# Substitutions in a minibinder against a Pontibacterium DUF3768 protein

The target is a DUF3768 domain-containing protein from Pontibacterium.

Target sequence: MNERTELIRKYNDSFRSRVADPIACQHLIDADLLHIHFTVGIGALTGGGPGYLEILGAVQNAEISEGNDPYGEHDFGAFEHKGAKCYWKFDYYDKLKARGSEDPADLDLTLRVLTIMLASEY

Starting binder sequence: RLVPVYLPITILVASEEEVEEYLRRYADEPGLKREAAERTVRRLRARGYRSASPDDIPGRAFGARDPRGRPLVIVFLPLEVPD

Co-folded model of the target and the binder:
Amino acid sequence: MNERTELIRKYNDSFRSRVADPIACQHLIDADLLHIHFTVGIGALTGGGPGYLEILGAVQNAEISEGNDPYGEHDFGAFEHKGAKCYWKFDYYDKLKARGSEDPADLDLTLRVLTIMLASEY
Amino acid sequence: RLVPVYLPITILVASEEEVEEYLRRYADEPGLKREAAERTVRRLRARGYRSASPDDIPGRAFGARDPRGRPLVIVFLPLEVPD
């Protein structure tokens, strides 16, 4: 695994470890480092409102299986929540969210979008 | 003591009908403080999102469109944090 991939992995792990902490998560969003997206299926699964916070806790604590991480970036994972199989995924955009980031290892160039979805929605 | 913080999240909807469903779900929630709504709207507009004015957010949700015109809903989750 090269140094660029290790840095991307470090940032993805760092961001994911903070998503269930309201203060830390808000700082990432306010700094243009992170957006959080939920599909409608996650809304139905969680009941909305406080349920979104519960599933963010599951994402923060989810383990990454080797079969779902072939490039070692820790940008995708599977987990189970309330009996349903779910996925979480980082995508890397430029700051205008117009195209992919030129360098996901550079936080000044990158907006990370974390999307949580049902496995059936993937 | 604990004070409220409003965390903006995005709901990926497939249609205008789903936008209206989510706006109805949050219509009876207390509205955002004006400062928080203005901050969020400024950020979205800078990224090319189109959204309602902060004054037109009747609850903790509003409809928006991304730069490619896709519909979405922004929901502000109330969280309680130490002062």

Every structure and effect described here comes from computational prediction, and no binding was measured.

## The binder's strands and second helix

The binder's I9, in its first strand, packs against the target's I36, F38 and Y52, while V81, in its third, rests on the target's P22 and I23. If I9Y/V81F were the only difference from the parent sequence, here the starting design, would predicted binding stay the same?

No, it would decrease, and the variant has no reliable pose. Both substitutions put aromatic rings where smaller aliphatic groups fit, so either might crowd the interface.

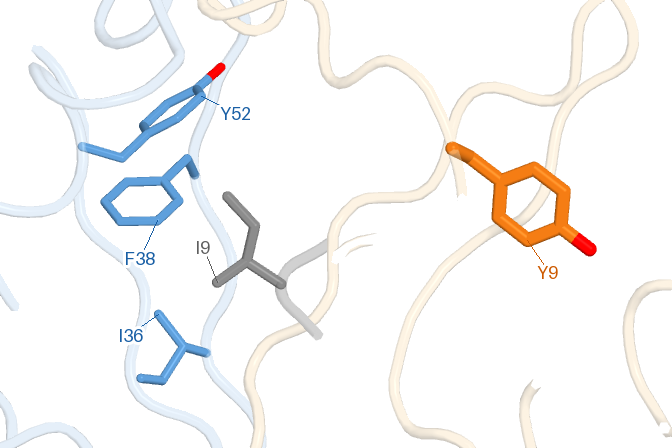
I9Y laid onto the parent's pose near target I36, F38 and Y52, with the old side chain gray, the new one orange and target residues blue. Throughout, dashed lines are the polar contacts of just the one model drawn; a bond that most other predictions lack is treated as absent in the text.

In the binder's second helix, R47 forms a salt bridge with target D32 and leans on H35. In its third strand, L79 meets target P22 and L53. True or false: R47K/L79N is predicted to bind less tightly than the parent sequence.

True, and its position on the target becomes uncertain. Lysine keeps the charge but has less reach than arginine, while polar asparagine probably suits the nonpolar patch poorly.

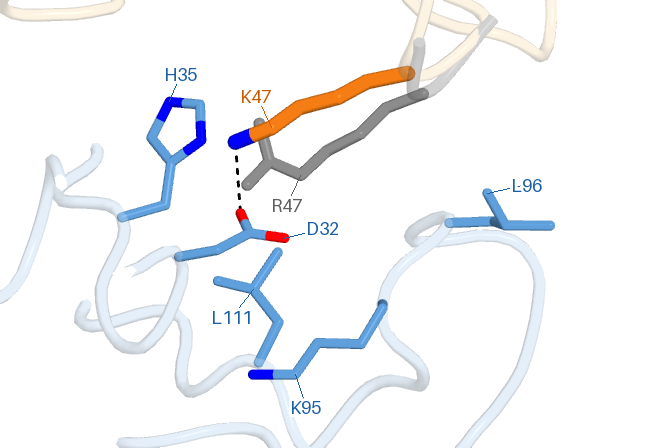
R47K with target D32, H35, K95, L96 and L111.

The binder's L12 packs against target H37 and F38 and shares a backbone hydrogen bond with F38; V81 covers target P22 and I23. By the best estimate, does L12F/V81P strengthen, weaken or preserve binding?

It weakens predicted binding, leaving no dependable arrangement to inspect. Proline lacks a backbone NH and may disturb the third strand, or phenylalanine may fit badly where binder and target strands pair.

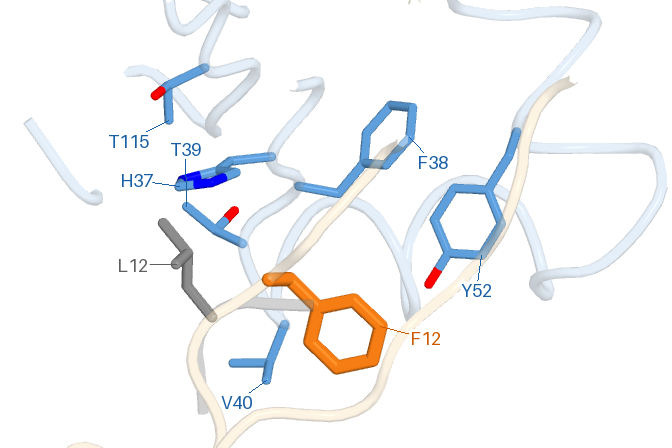
L12F laid onto the parent's pose near target H37, F38, T39, V40, Y52 and T115.

Does R47D/L79E hurt or help, given that binder R47 pairs with target D32 and binder L79 lies on target P22 and L53?

It hurts predicted binding, and the docking is unresolved. Aspartate would face a like charge at D32, and glutamate would bring charge to a hydrophobic contact. Either could explain the loss.

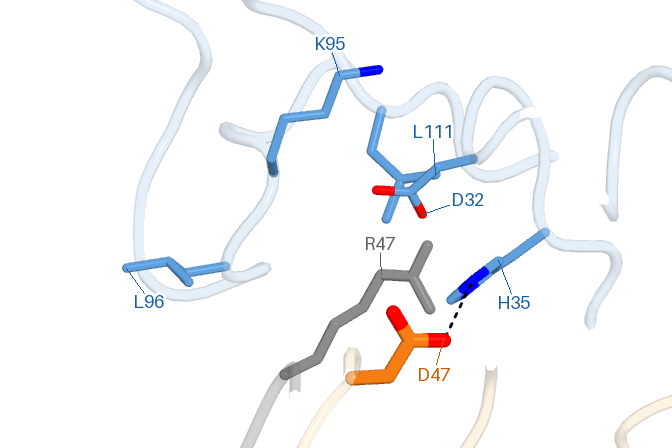
R47D with target D32, H35, K95, L96 and L111.

## Around the target's Y52 and I29

The binder's L77, in its third strand, packs on target G49, Y52 and L53, and its L12 on target H37 and F38. With L12A/L77E, would predicted binding remain the same?

No, it would fall, with no trustworthy placement of the binder. Alanine can still make backbone hydrogen bonds but gives up most of leucine's packing, and glutamate is probably costly to bury beside L53.

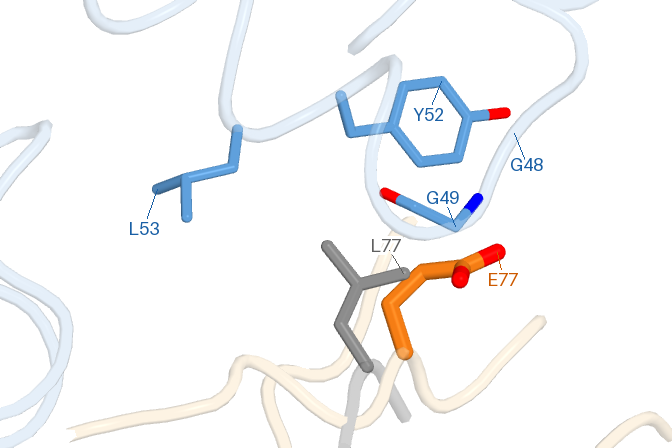
L77E with target G48, G49, Y52 and L53.

In the binder's first strand, L7 contacts target C25, Q26 and I29, and P8 also touches I29. Binder L77 sits on target G49, Y52 and L53. True or false: L7F/P8V/L77I has weaker predicted binding than the parent sequence.

True, and no clear complex emerges. All three positions stay hydrophobic, which suggests that side-chain shape, or proline's restraint on the backbone, matters too.

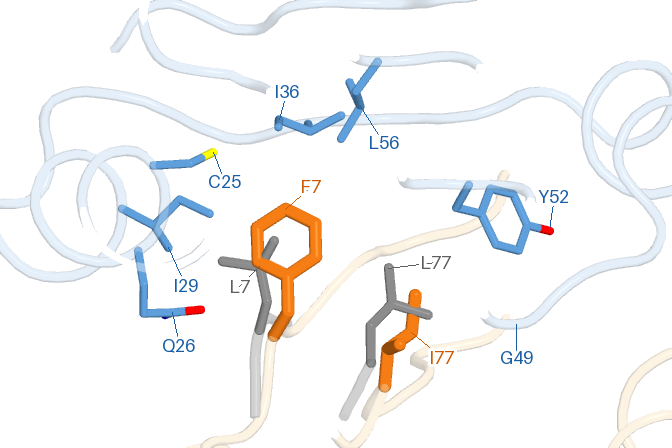
L7F and L77I with target C25, Q26, I29, I36, G49, Y52 and L56.

The binder's Y26, in its first helix, only grazes target G48, G49 and Y52, while L12 lies along target H37 and F38. Is L12I/Y26M likely to strengthen, weaken or preserve binding?

It weakens binding in the prediction, and the pose is in doubt. Isoleucine branches closer to the backbone than leucine, and methionine trades a flat ring for a flexible chain. Either change of shape could spoil the fit.

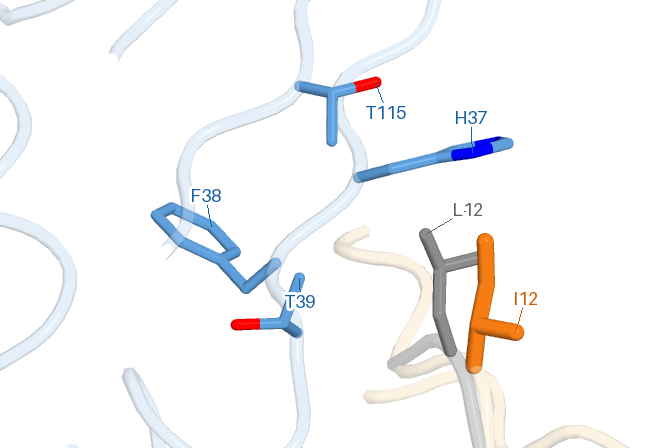
L12I with target H37, F38, T39 and T115.

The binder's A46, in its second helix, just brushes target L96, and L7 rests on target C25, Q26 and I29. Does L7V/A46V hurt or help?

It is predicted to hurt, and the binder cannot be located with confidence. Valine may be too short to fill the place of L7, and it is also less favorable than alanine in a helix.

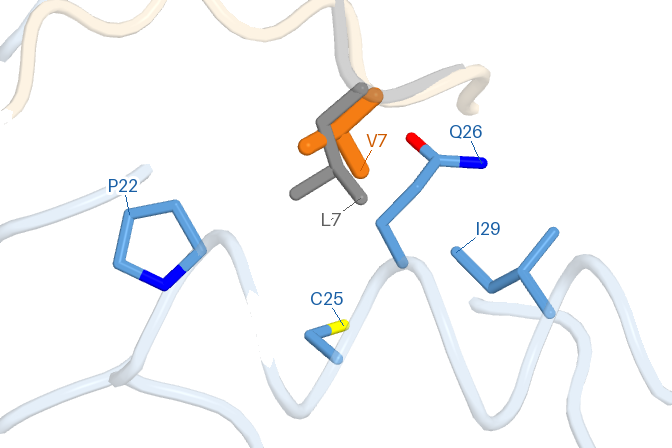
L7V with target P22, C25, Q26 and I29.

## The P22 patch and the binder's helices

The binder's R68, in a loop, hydrogen bonds to the backbone of target A98, and L79 packs on target P22 and L53. If R68Q/L79F were the only change, would predicted binding stay as it is?

No, it would increase greatly, and this variant becomes the parent sequence. Q68 has no lasting target contact, while F79 keeps both P22 and L53. Elsewhere, binder L7, L77 and V81 lose contact with target I29, G49 and P22, respectively. A broad ring may cover the nonpolar patch better, consistent with the losses when position 79 was polar, but this step cannot separate its effect from that of R68Q.

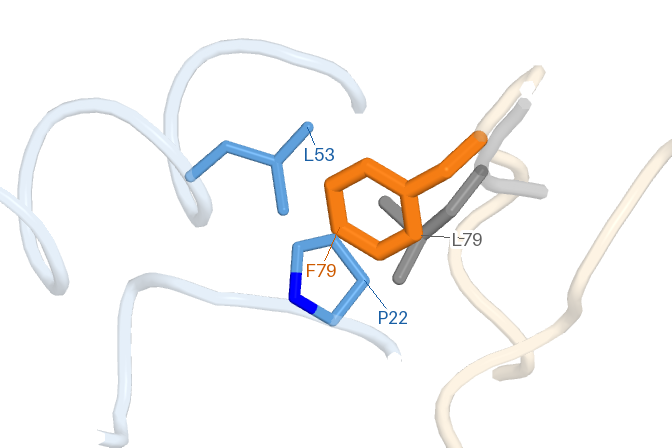
L79F with target P22 and L53.

The binder's Y22, in its first helix, now lightly touches target V40, G43 and Y52, while T40, in its second, makes no steady target contact. True or false: Y22E/T40L is predicted to bind less tightly than the parent sequence.

False; predicted binding is roughly equal, and the pair is not kept. E22 skims target V40 and Y52, and L40 stays off the interface. Binder L7 and L77 regain target I29 and G49, and a backbone hydrogen bond from binder R43 to target D30 gives way to one from R47 to I29. The tyrosine seems dispensable, perhaps because its contact was so light.

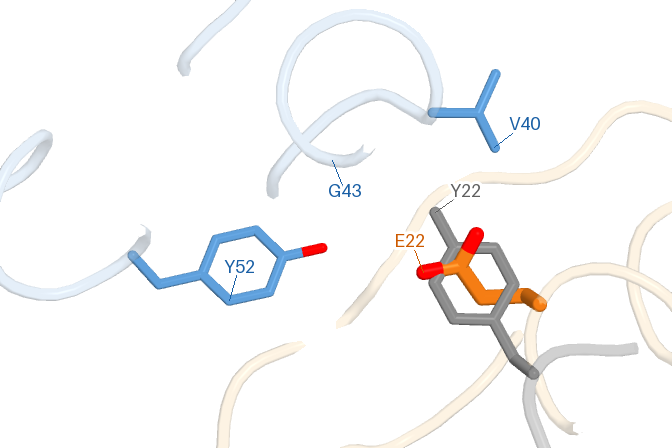
Y22E with target V40, G43 and Y52.

The binder's R43, in its second helix, holds target D30 through packing, a salt bridge and a hydrogen bond to the backbone. Binder V13, in a loop, is in faint contact with target V40. Would V13M/R43E strengthen, weaken or preserve binding?

By this estimate it weakens binding sharply, and no credible pose remains. Turning attraction to D30 into repulsion is the likely cause, although the longer methionine may contribute.

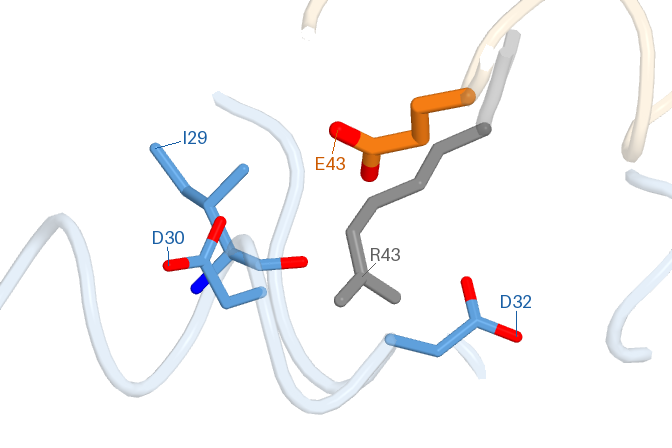
R43E with target I29, D30 and D32.

The binder's F79 covers target P22 and L53, with V81 nearby on target I23. Does F79S/V81L hurt or help?

It hurts predicted binding badly, and the complex is poorly defined. Small, polar serine would leave the patch uncovered, in keeping with the other polar residues tried at 79, though leucine at 81 may share responsibility.

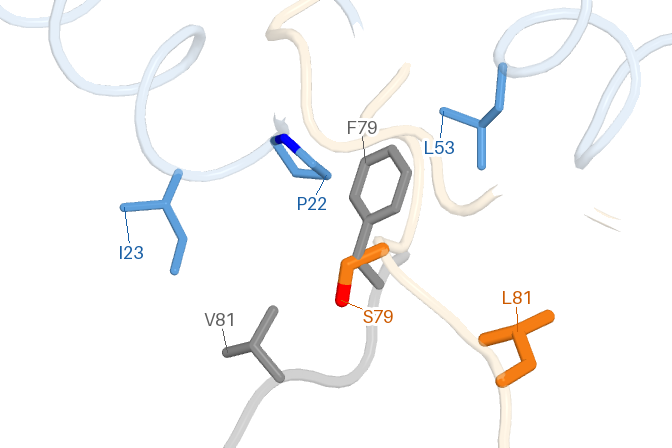
F79S and V81L laid onto the parent's pose near target P22, I23 and L53.

## The binder's first strand and first helix

Binder I9 packs against target I36, F38 and Y52. Binder Y22 grazes target V40, G43 and Y52, and the loop residue Y49 grazes target K97. Would I9R/Y22F/Y49I leave predicted binding unchanged?

No, it would drop steeply, with no settled binding mode. Arginine at 9 is the chief suspect, since it puts a long, charged chain into a hydrophobic site, but the other substitutions are not tested alone.

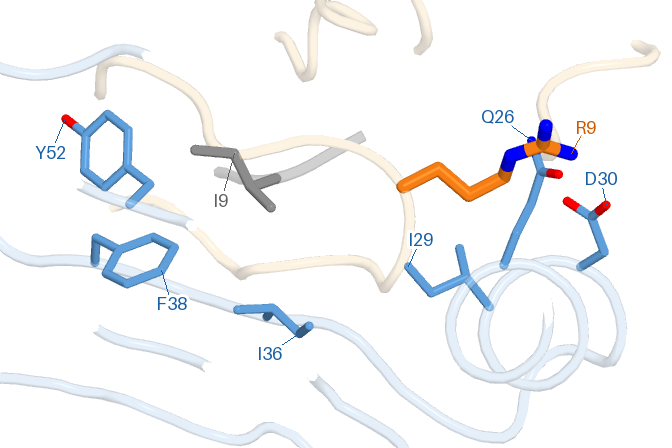
I9R laid onto the parent's pose near target Q26, I29, D30, I36, F38 and Y52.

The binder's V3, early in its first strand, has no stable target contact, and Y22 sits loosely by target V40, G43 and Y52. True or false: V3R/Y22E is expected to bind less tightly than the parent sequence.

False; it is predicted to bind more tightly and becomes the parent sequence. R3 makes no steady contact, and E22 only brushes target V40 and Y52. Binder L7 recovers target I29, and binder I11 gains target F38. Y22E gave no gain alongside T40L, so V3R may matter, perhaps indirectly, but the substituted residues' own contacts do not explain the result.

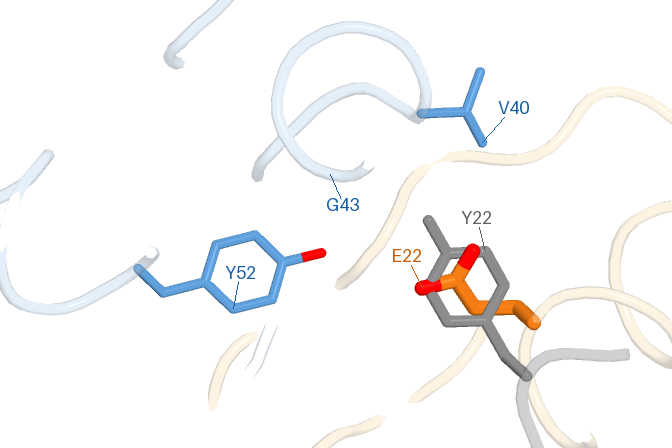
Y22E with target V40, G43 and Y52.

In the same binder strand, I11 now packs against target F38, V40 and Y52, while R3 stays clear of the target. What is the estimate for R3K/I11K: stronger, weaker or unchanged binding?

Predicted binding is far weaker, and the pose is no longer reliable. R3K is a mild change away from the interface, so burying a lysine among the nonpolar groups around position 11 is the more plausible cause.

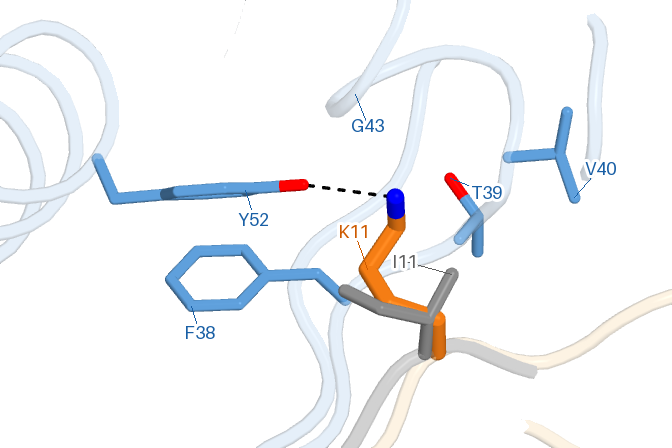
I11K with target F38, T39, V40, G43 and Y52.

The binder's Y26 is at the edge of contact with target G48, G49 and Y52. Its helix residues E16 and R34 have no steady target partners. Does E16D/Y26F/R34A hurt or help?

It helps predicted binding, and all three substitutions are kept. F26 packs against target G48 and Y52, D16 and A34 remain out of contact, and binder I11 loses target F38. Dropping the hydroxyl may let the ring settle closer, and the earlier loss with methionine is compatible with a preference for a ring. Indirect effects of the other two substitutions remain possible.

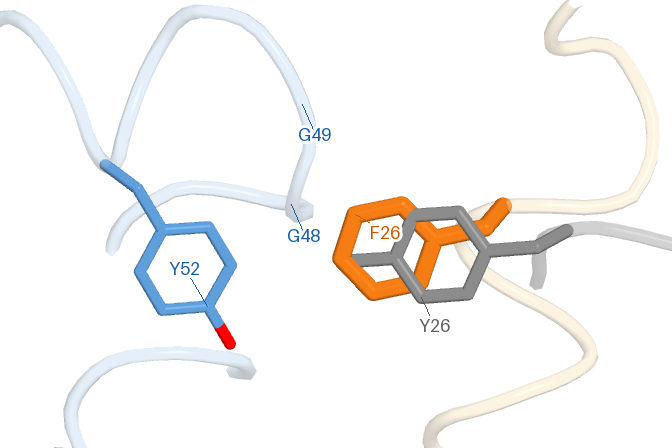
Y26F with target G48, G49 and Y52.

## The whole interface

The best design carries V3R/E16D/Y22E/Y26F/R34A/R68Q/L79F. It has a confidently modelled interface and is predicted to bind far better than the starting design.

Final binder sequence: RLRPVYLPITILVASDEEVEEELRRFADEPGLKAEAAERTVRRLRARGYRSASPDDIPGRAFGARDPQGRPLVIVFLPFEVPD

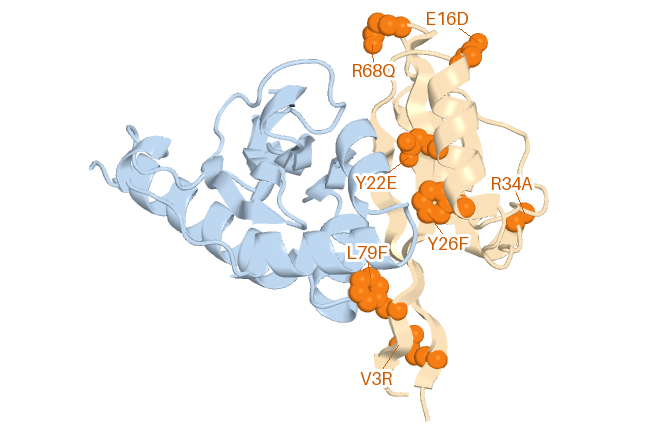
The final complex, with the target pale blue, the binder pale orange and side chains that differ from the start shown as orange spheres.

What does this target want from a binder? The predictions favor a strand that pairs with the target's backbone at I36 and F38, through binder T10 and L12. Around it they favor aliphatic side chains: L7 and P8 by target I29, I9 on I36 and F38, I11 on Y52, and L12 on H37. The binder's third strand adds hydrophobic cover, with L77 on target Y52 and L53, F79 on P22 and L53, and V81 on P22 and I23. Phenylalanine also appears to suit binder position 26, against target G48 and Y52.

At the polar edge, the predictions favor arginines, with binder R39 and R43 pairing with target D30, and R47 with D32. They disfavor acidic residues at binder positions 43 and 47, charges at 9, 11 and 77, and polar side chains at 79. Even hydrophobic replacements at 7, 9, 12, 77 and 81 occur only in variants with weaker predicted binding. Because every step combines substitutions, these preferences are inferences rather than isolated effects.